Designing a minibinder against a Roseibacillus rhodanese domain

The target is a rhodanese domain-containing protein from Roseibacillus.

Target sequence: MISSLPDPDRSMKELLREFPSARRALFADFHIGGCQSCAFSEEDTLAEVCRQHELAVTAVQETILRSHEQEQALLVPPLSLKEEMRKENPPLLVDVRTREEHEAVALPGSQLLTESTLGALTASDPTARIILYDHTGKTVLDQVSWFRGHGLKETFALAGGIDAYAREADPSLPRYRLELD

Starting binder: GDDEDEDEQTRRIRRIGEAIARRLLRERLEELGEELESLDVHVYVENDDDGNPYIVIRPTATIRPSKAARRRQ

All structures and binding effects described here are computed predictions, not laboratory measurements.

What happens if the starting binder takes I20V, R58G and P59A together? Its helix residue I20 rests on target E100 and E101, while in its second strand R58 forms a salt bridge with target E179 and P59 lies against target L178 and L180. Computed binding goes down, so the starting binder remains the parent, the design on which edits are made. The variant has no reliable placement on the target. All three side chains shrink, which plausibly costs both packing and a charge pair.

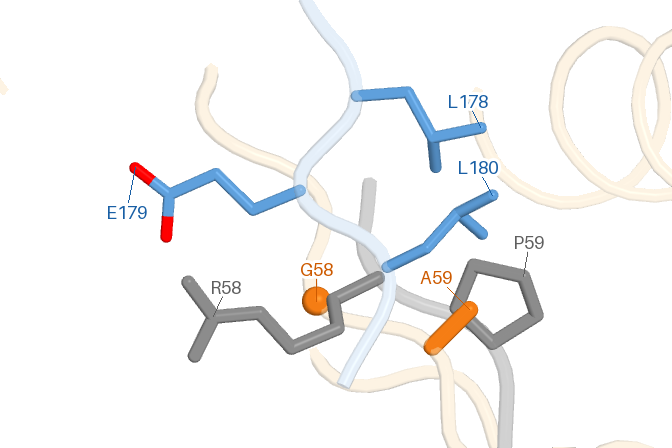
Binder edits P59A and R58G beside target L178, E179 and L180, with old side chains gray, new ones orange and target residues blue. These views use one predicted model apiece and draw its polar contacts as dashes; a bond that most other predictions lack is treated as absent in the text.

How much do two polar contacts matter? R23E reverses a helix charge paired with target E100, and Y44M removes a first-strand hydrogen bond to target E179. Predicted binding is about the same, and the parent stays. Neither new residue holds a steady contact, and binder R12 loses its hydrogen bond to the backbone of target E103. These links appear dispensable here.

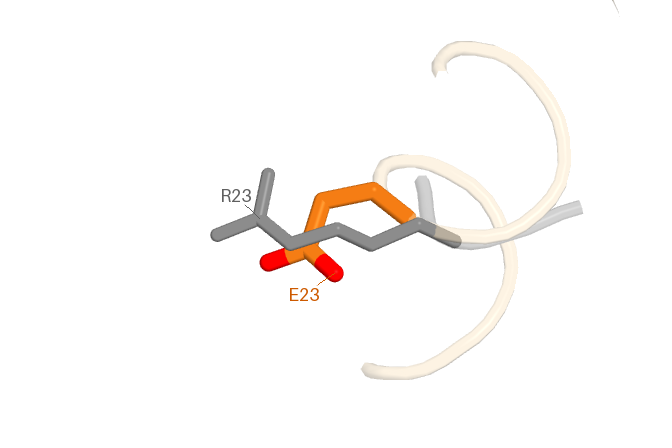
R23E, with the old binder laid onto the new pose and no target residue near enough to draw.

What about E46Y with I57V? Binder E46 pairs with target R177. Binder I57 touches target Y176 and L178, and its backbone hydrogen-bonds to target R177 and E179, as neighboring β-strands do. Computed binding hardly moves, and neither edit is kept. The model cannot place this variant with confidence, so the result says little about either position.

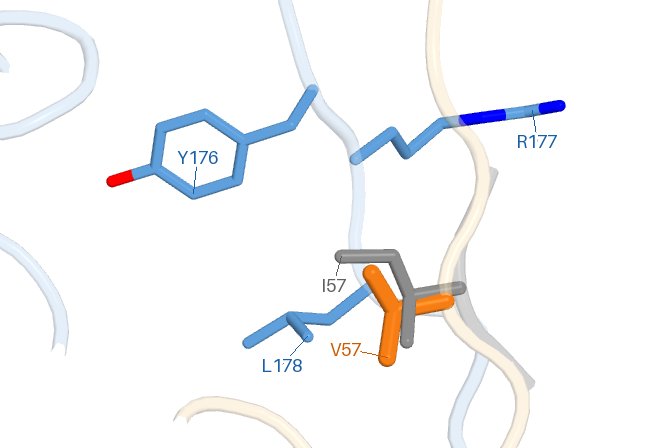
I57V beside target Y176, R177 and L178.

Can exchanging one aliphatic side chain for another make a difference? Take I16V, I20L and I57L, where binder I16 lies on target E100 and A104, I20 on target E100 and E101, and I57 on target Y176 and L178. This design is predicted to bind far more tightly and becomes the parent. V16 now meets target E100, E101 and Y176, L20 grazes target E101 and L178, and L57 keeps the strand contacts. Binder Q9 gains a hydrogen bond to the backbone of target A104. The new shapes may seat the helix better, though no edit can be credited alone.

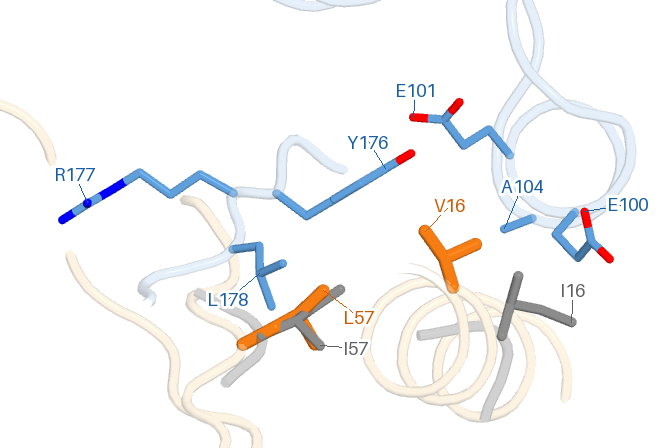
I57L and I16V among target E100, E101, A104, Y176, R177 and L178.

Now consider Y54V by itself: what follows when the binder gives up a tyrosine that lies against target R175 and R177 and hydrogen-bonds to the latter? The edit is predicted to improve binding and is carried forward. V54 touches only target R177, while binder R12 lets go of target E103 and binder P59 of target L180. The contacts do not explain the gain. Perhaps valine, which favors β-strands, steadies this one.

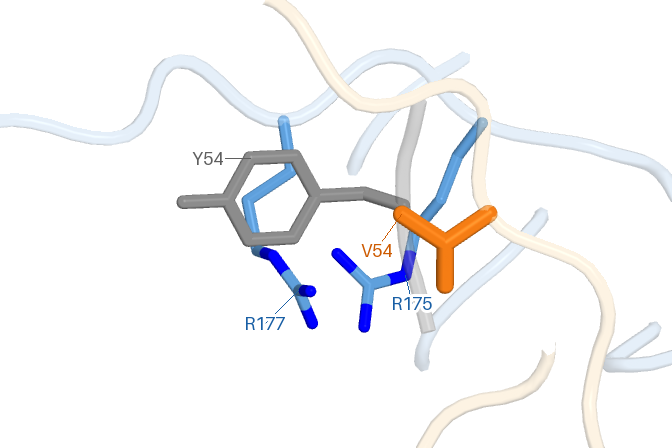
Y54V beside target R175 and R177.

Suppose one side chain grows and another shrinks, as in V16W with I55V? Binder V16 sits among target E100, E101, A104 and Y176. Binder I55 touches target P174 and Y176 and pairs its backbone with target R175 and R177. Computed binding falls sharply, and the parent stands. W16 loses both glutamates, V55 loses P174, and binder I13 leaves target Y176. Tryptophan may be too bulky to let the helix settle.

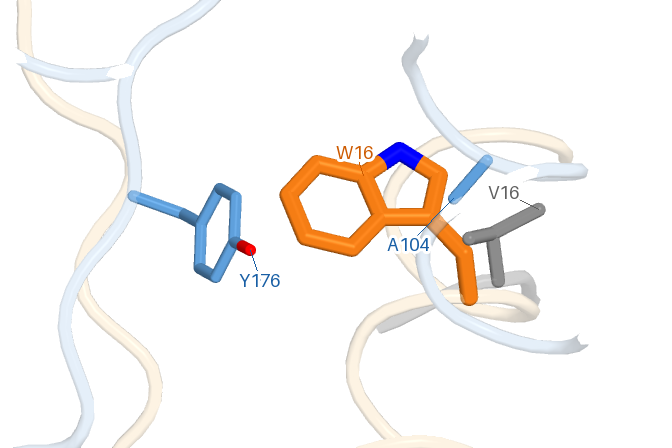
V16W near target A104 and Y176, with the old binder laid onto the new pose.

How does the strand respond to the more polar V54T and L57K? Binder V54 rests on target R177, and L57 on target Y176, R177 and L178. The pair is expected to hurt greatly and is dropped. No dependable pose emerges. Burying a lysine's charge against hydrophobic side chains is a likely cost, although threonine may contribute.

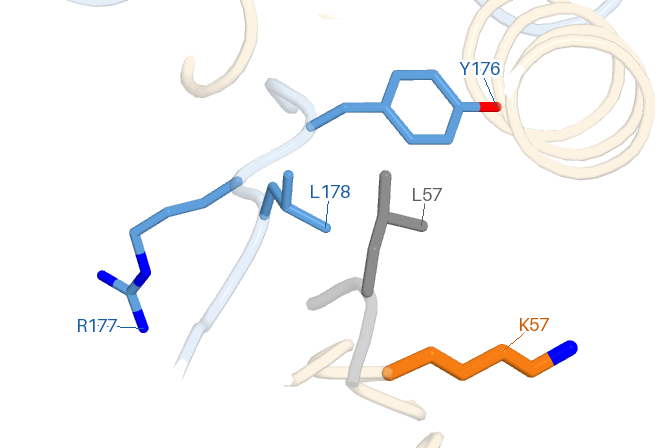
L57K beside target Y176, R177 and L178, with the variant laid onto the earlier design's pose.

What would the aromatic edits I13W and L57Y do? Binder I13 touches target A104 and Y176, with a backbone hydrogen bond to the latter, and L57 lies along target Y176 to L178. The design is predicted to bind more weakly, leaving the parent in place. W13 adds contact with target V105 and P174, but Y57 and binder V54 both stop packing against target R177, and binder Q9 loses its bond to target A104. The larger ring at 57 may disturb the strand's fit.

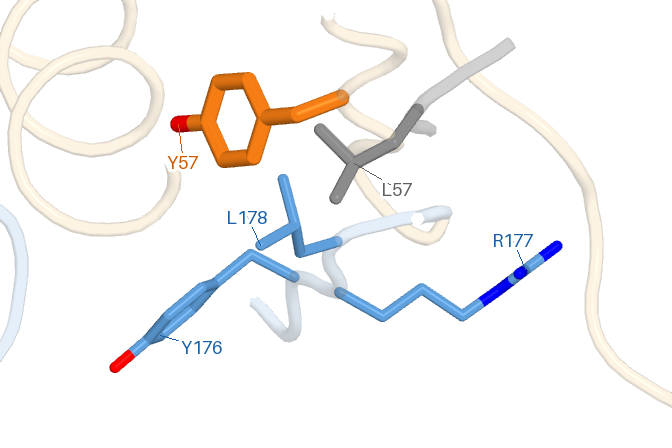
L57Y beside target Y176, R177 and L178.

Where do L24F, L57I and R58F lead? Binder L24 in the helix and L57 in the strand both touch target L178, and R58 pairs with target E179. Together they are predicted to impair binding and are set aside. F24 shifts to target L180, F58 lies on target E179 and D181 without a salt bridge, I57 no longer packs against target R177, and binder V16 leaves target Y176. Either the lost charge pair or the altered packing could be responsible.

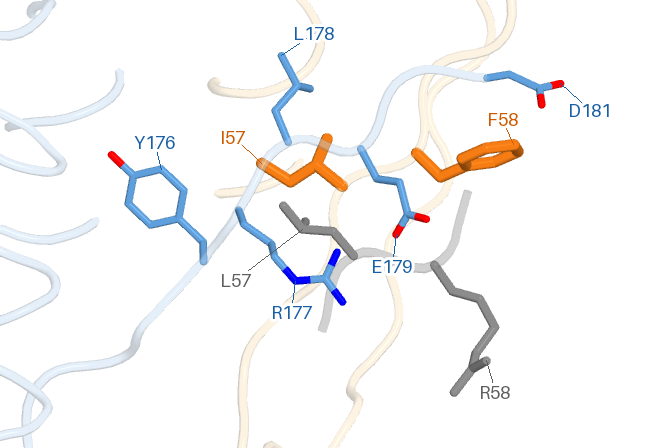
L57I and R58F along target Y176, R177, L178, E179 and D181.

Next come L25W, P53Y and I55Y: how do rings fare at these positions? Binder L25 touches target L178, P53 touches target S172 and P174, and I55 touches target P174 and Y176. Predicted binding is essentially unchanged, and so is the parent. W25 only brushes target L180 and Y53 only brushes target R175, while Y55 preserves the isoleucine's contacts. The extra bulk seems to find little to grip.

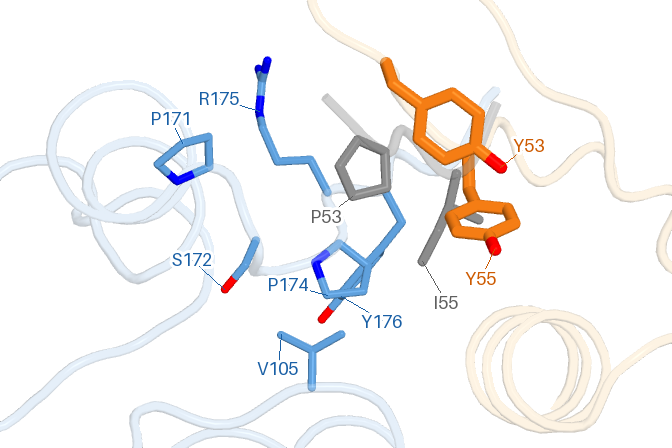
I55Y and P53Y near target V105, P171, S172, P174, R175 and Y176.

And R28E with I55W? Binder R28 just reaches target L180, and I55 again starts on target P174 and Y176. No real change in binding is computed, so these edits are not kept. E28 makes no lasting contact, and W55 loses P174 but retains Y176 and the backbone pairing. Position 55 apparently has room for a large ring without profiting from it.

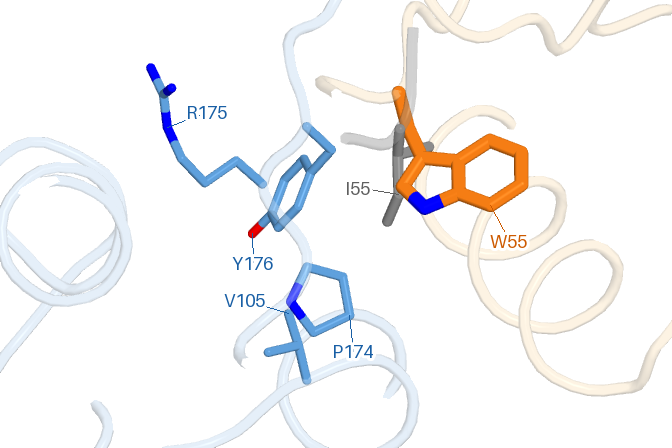
I55W near target V105, P174, R175 and Y176.

What should we expect of the conservative edits Q9N and R15K? In the binder's helix, Q9 hydrogen-bonds to the backbone of target E103 and A104, and R15 forms a salt bridge with target E100. The design is predicted to bind much more weakly and is discarded. Neither replacement stays in contact with the target. Both are shorter, so they probably keep the right chemistry but lack the reach.

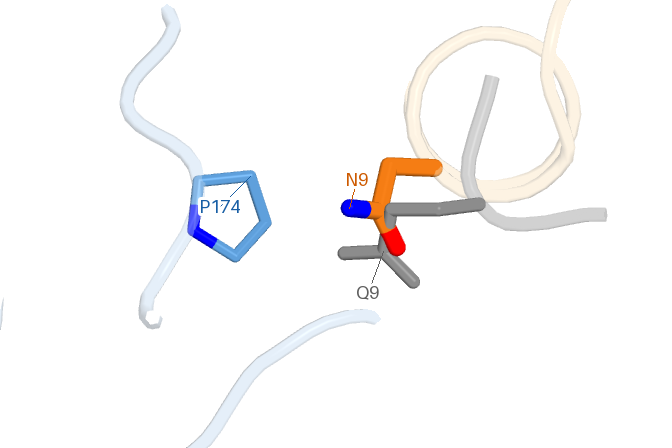
Q9N near target P174, with the old binder laid onto the new pose.

How about I13F and L24K, both on the helix? Binder I13 sits on target A104 and Y176, and L24 on target L178. Computed binding goes up, making this the new parent. F13 spreads across target A104, V105, P174 and Y176, and K24 spans target L178 and L180. Binder A19 and L20 also gain packing, on target E100 and L178 respectively, though Q9 loses its bond to target A104. The ring plausibly fills a hydrophobic patch, while lysine can lay its carbon chain on the leucines and leave its charge in water. Their separate shares are unknown.

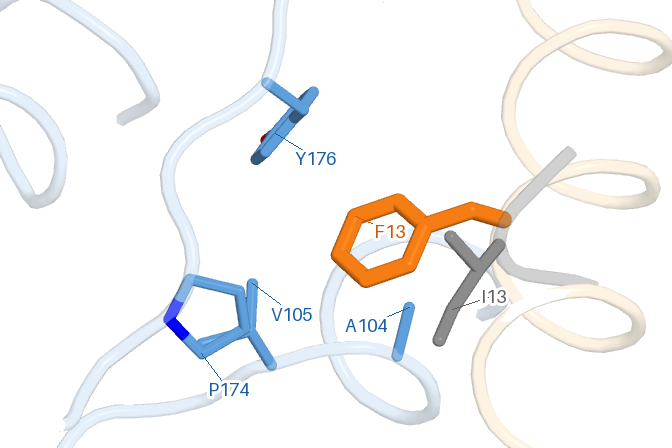
I13F among target A104, V105, P174 and Y176.

What comes of G17I, A19I and V56E? Binder G17 is only just within reach of target L178, A19 touches target E100, and V56 touches target R177. Computed binding drops steeply, so the parent is retained. I17 meets target L178 and L180 and I19 stays on E100, but binder V16 leaves target Y176 and E56 lands near target E179. Repulsion between the glutamates and crowding beneath the helix are both plausible causes.

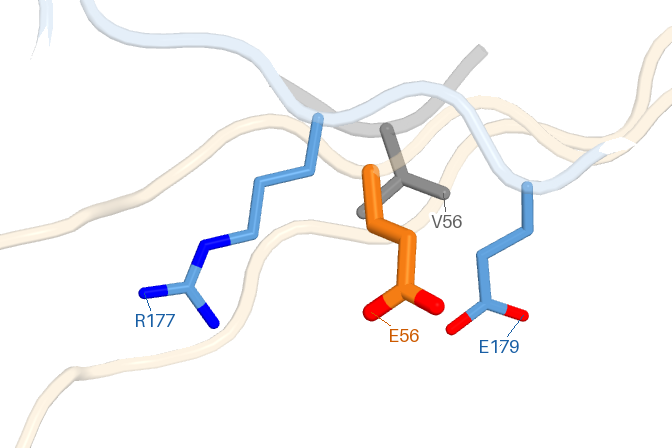
V56E beside target R177 and E179.

What if F13I accompanies G17V? Binder F13 covers target A104, V105, P174 and Y176, while G17 skims target L178. The combination is expected to hurt badly and is not adopted. I13 keeps only V105 and Y176. V17 touches target Y176 and L178, but binder V16, A19 and L20 each lose packing. As with G17I, a side chain here may wedge the helix away, though the missing ring could also matter.

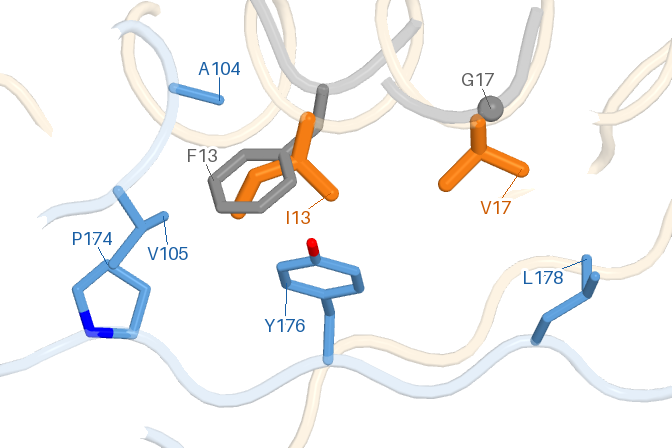
F13I and G17V among target A104, V105, P174, Y176 and L178.

And if F13I comes with I55D instead? Binder F13 starts on the same patch, and I55 rests on target Y176 while pairing with the backbone of target R175 and R177. Much weaker binding is predicted, and the parent stays. I13 loses target A104, D55 keeps its contacts, and binder R58 and P59 stop packing on target E179 and L180. Aspartate is a poor strand former and an awkward partner for a tyrosine ring, but its effect cannot be separated from that of F13I.

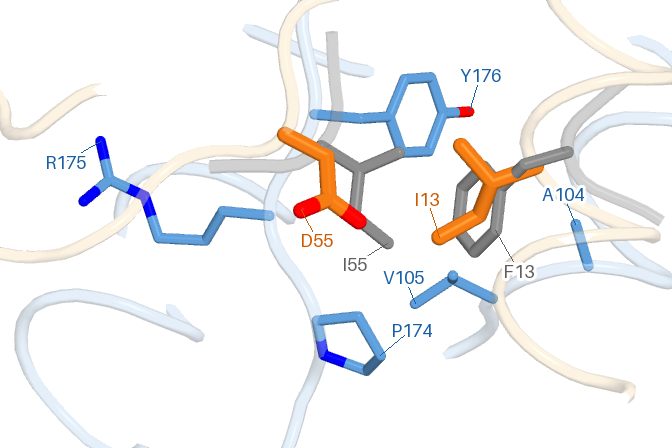
F13I and I55D among target A104, V105, P174, R175 and Y176.

The best design overall therefore carries I13F, I16V, I20L, L24K, Y54V and I57L. It has a confidently modelled interface and is predicted to bind far more tightly than the starting binder.

Final binder: GDDEDEDEQTRRFRRVGEALARRKLRERLEELGEELESLDVHVYVENDDDGNPVIVLRPTATIRPSKAARRRQ

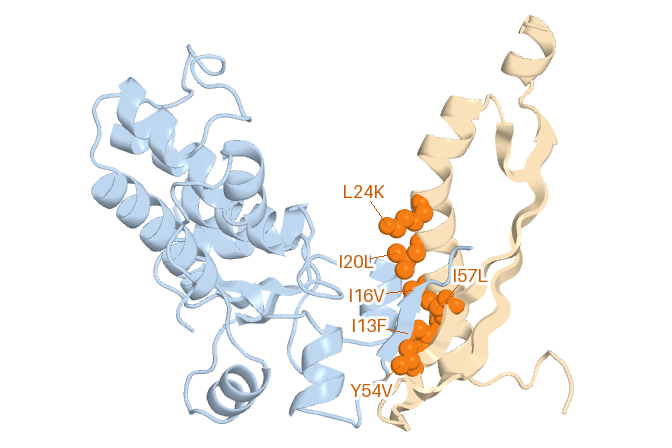
The final complex, with the target pale blue, the binder pale orange and side chains that differ from the start shown as orange spheres.

So what does this target want? The predictions favor a binder strand that pairs, through the backbone of positions 55 and 57, with target R175, R177 and E179. They favor valine at binder position 54, a hydrophobic residue at 55 and leucine at 57. The best design also keeps binder E46 and D48 opposite target R177 and R175, R58 by target E179, and P59 on target L178 and L180.

On the binder's helix, the predictions favor phenylalanine at 13 over target A104, V105, P174 and Y176, valine at 16 and leucine at 20 near target E101, and lysine at 24 across the target's two leucines. They also favor keeping glycine at 17 and the long polar side chains at 9 and 15. The edits to avoid, judging from combinations that lower computed binding, are added bulk at 16 or 17, a charge at 55 or 57, a ring at 57, and an acid facing target E179.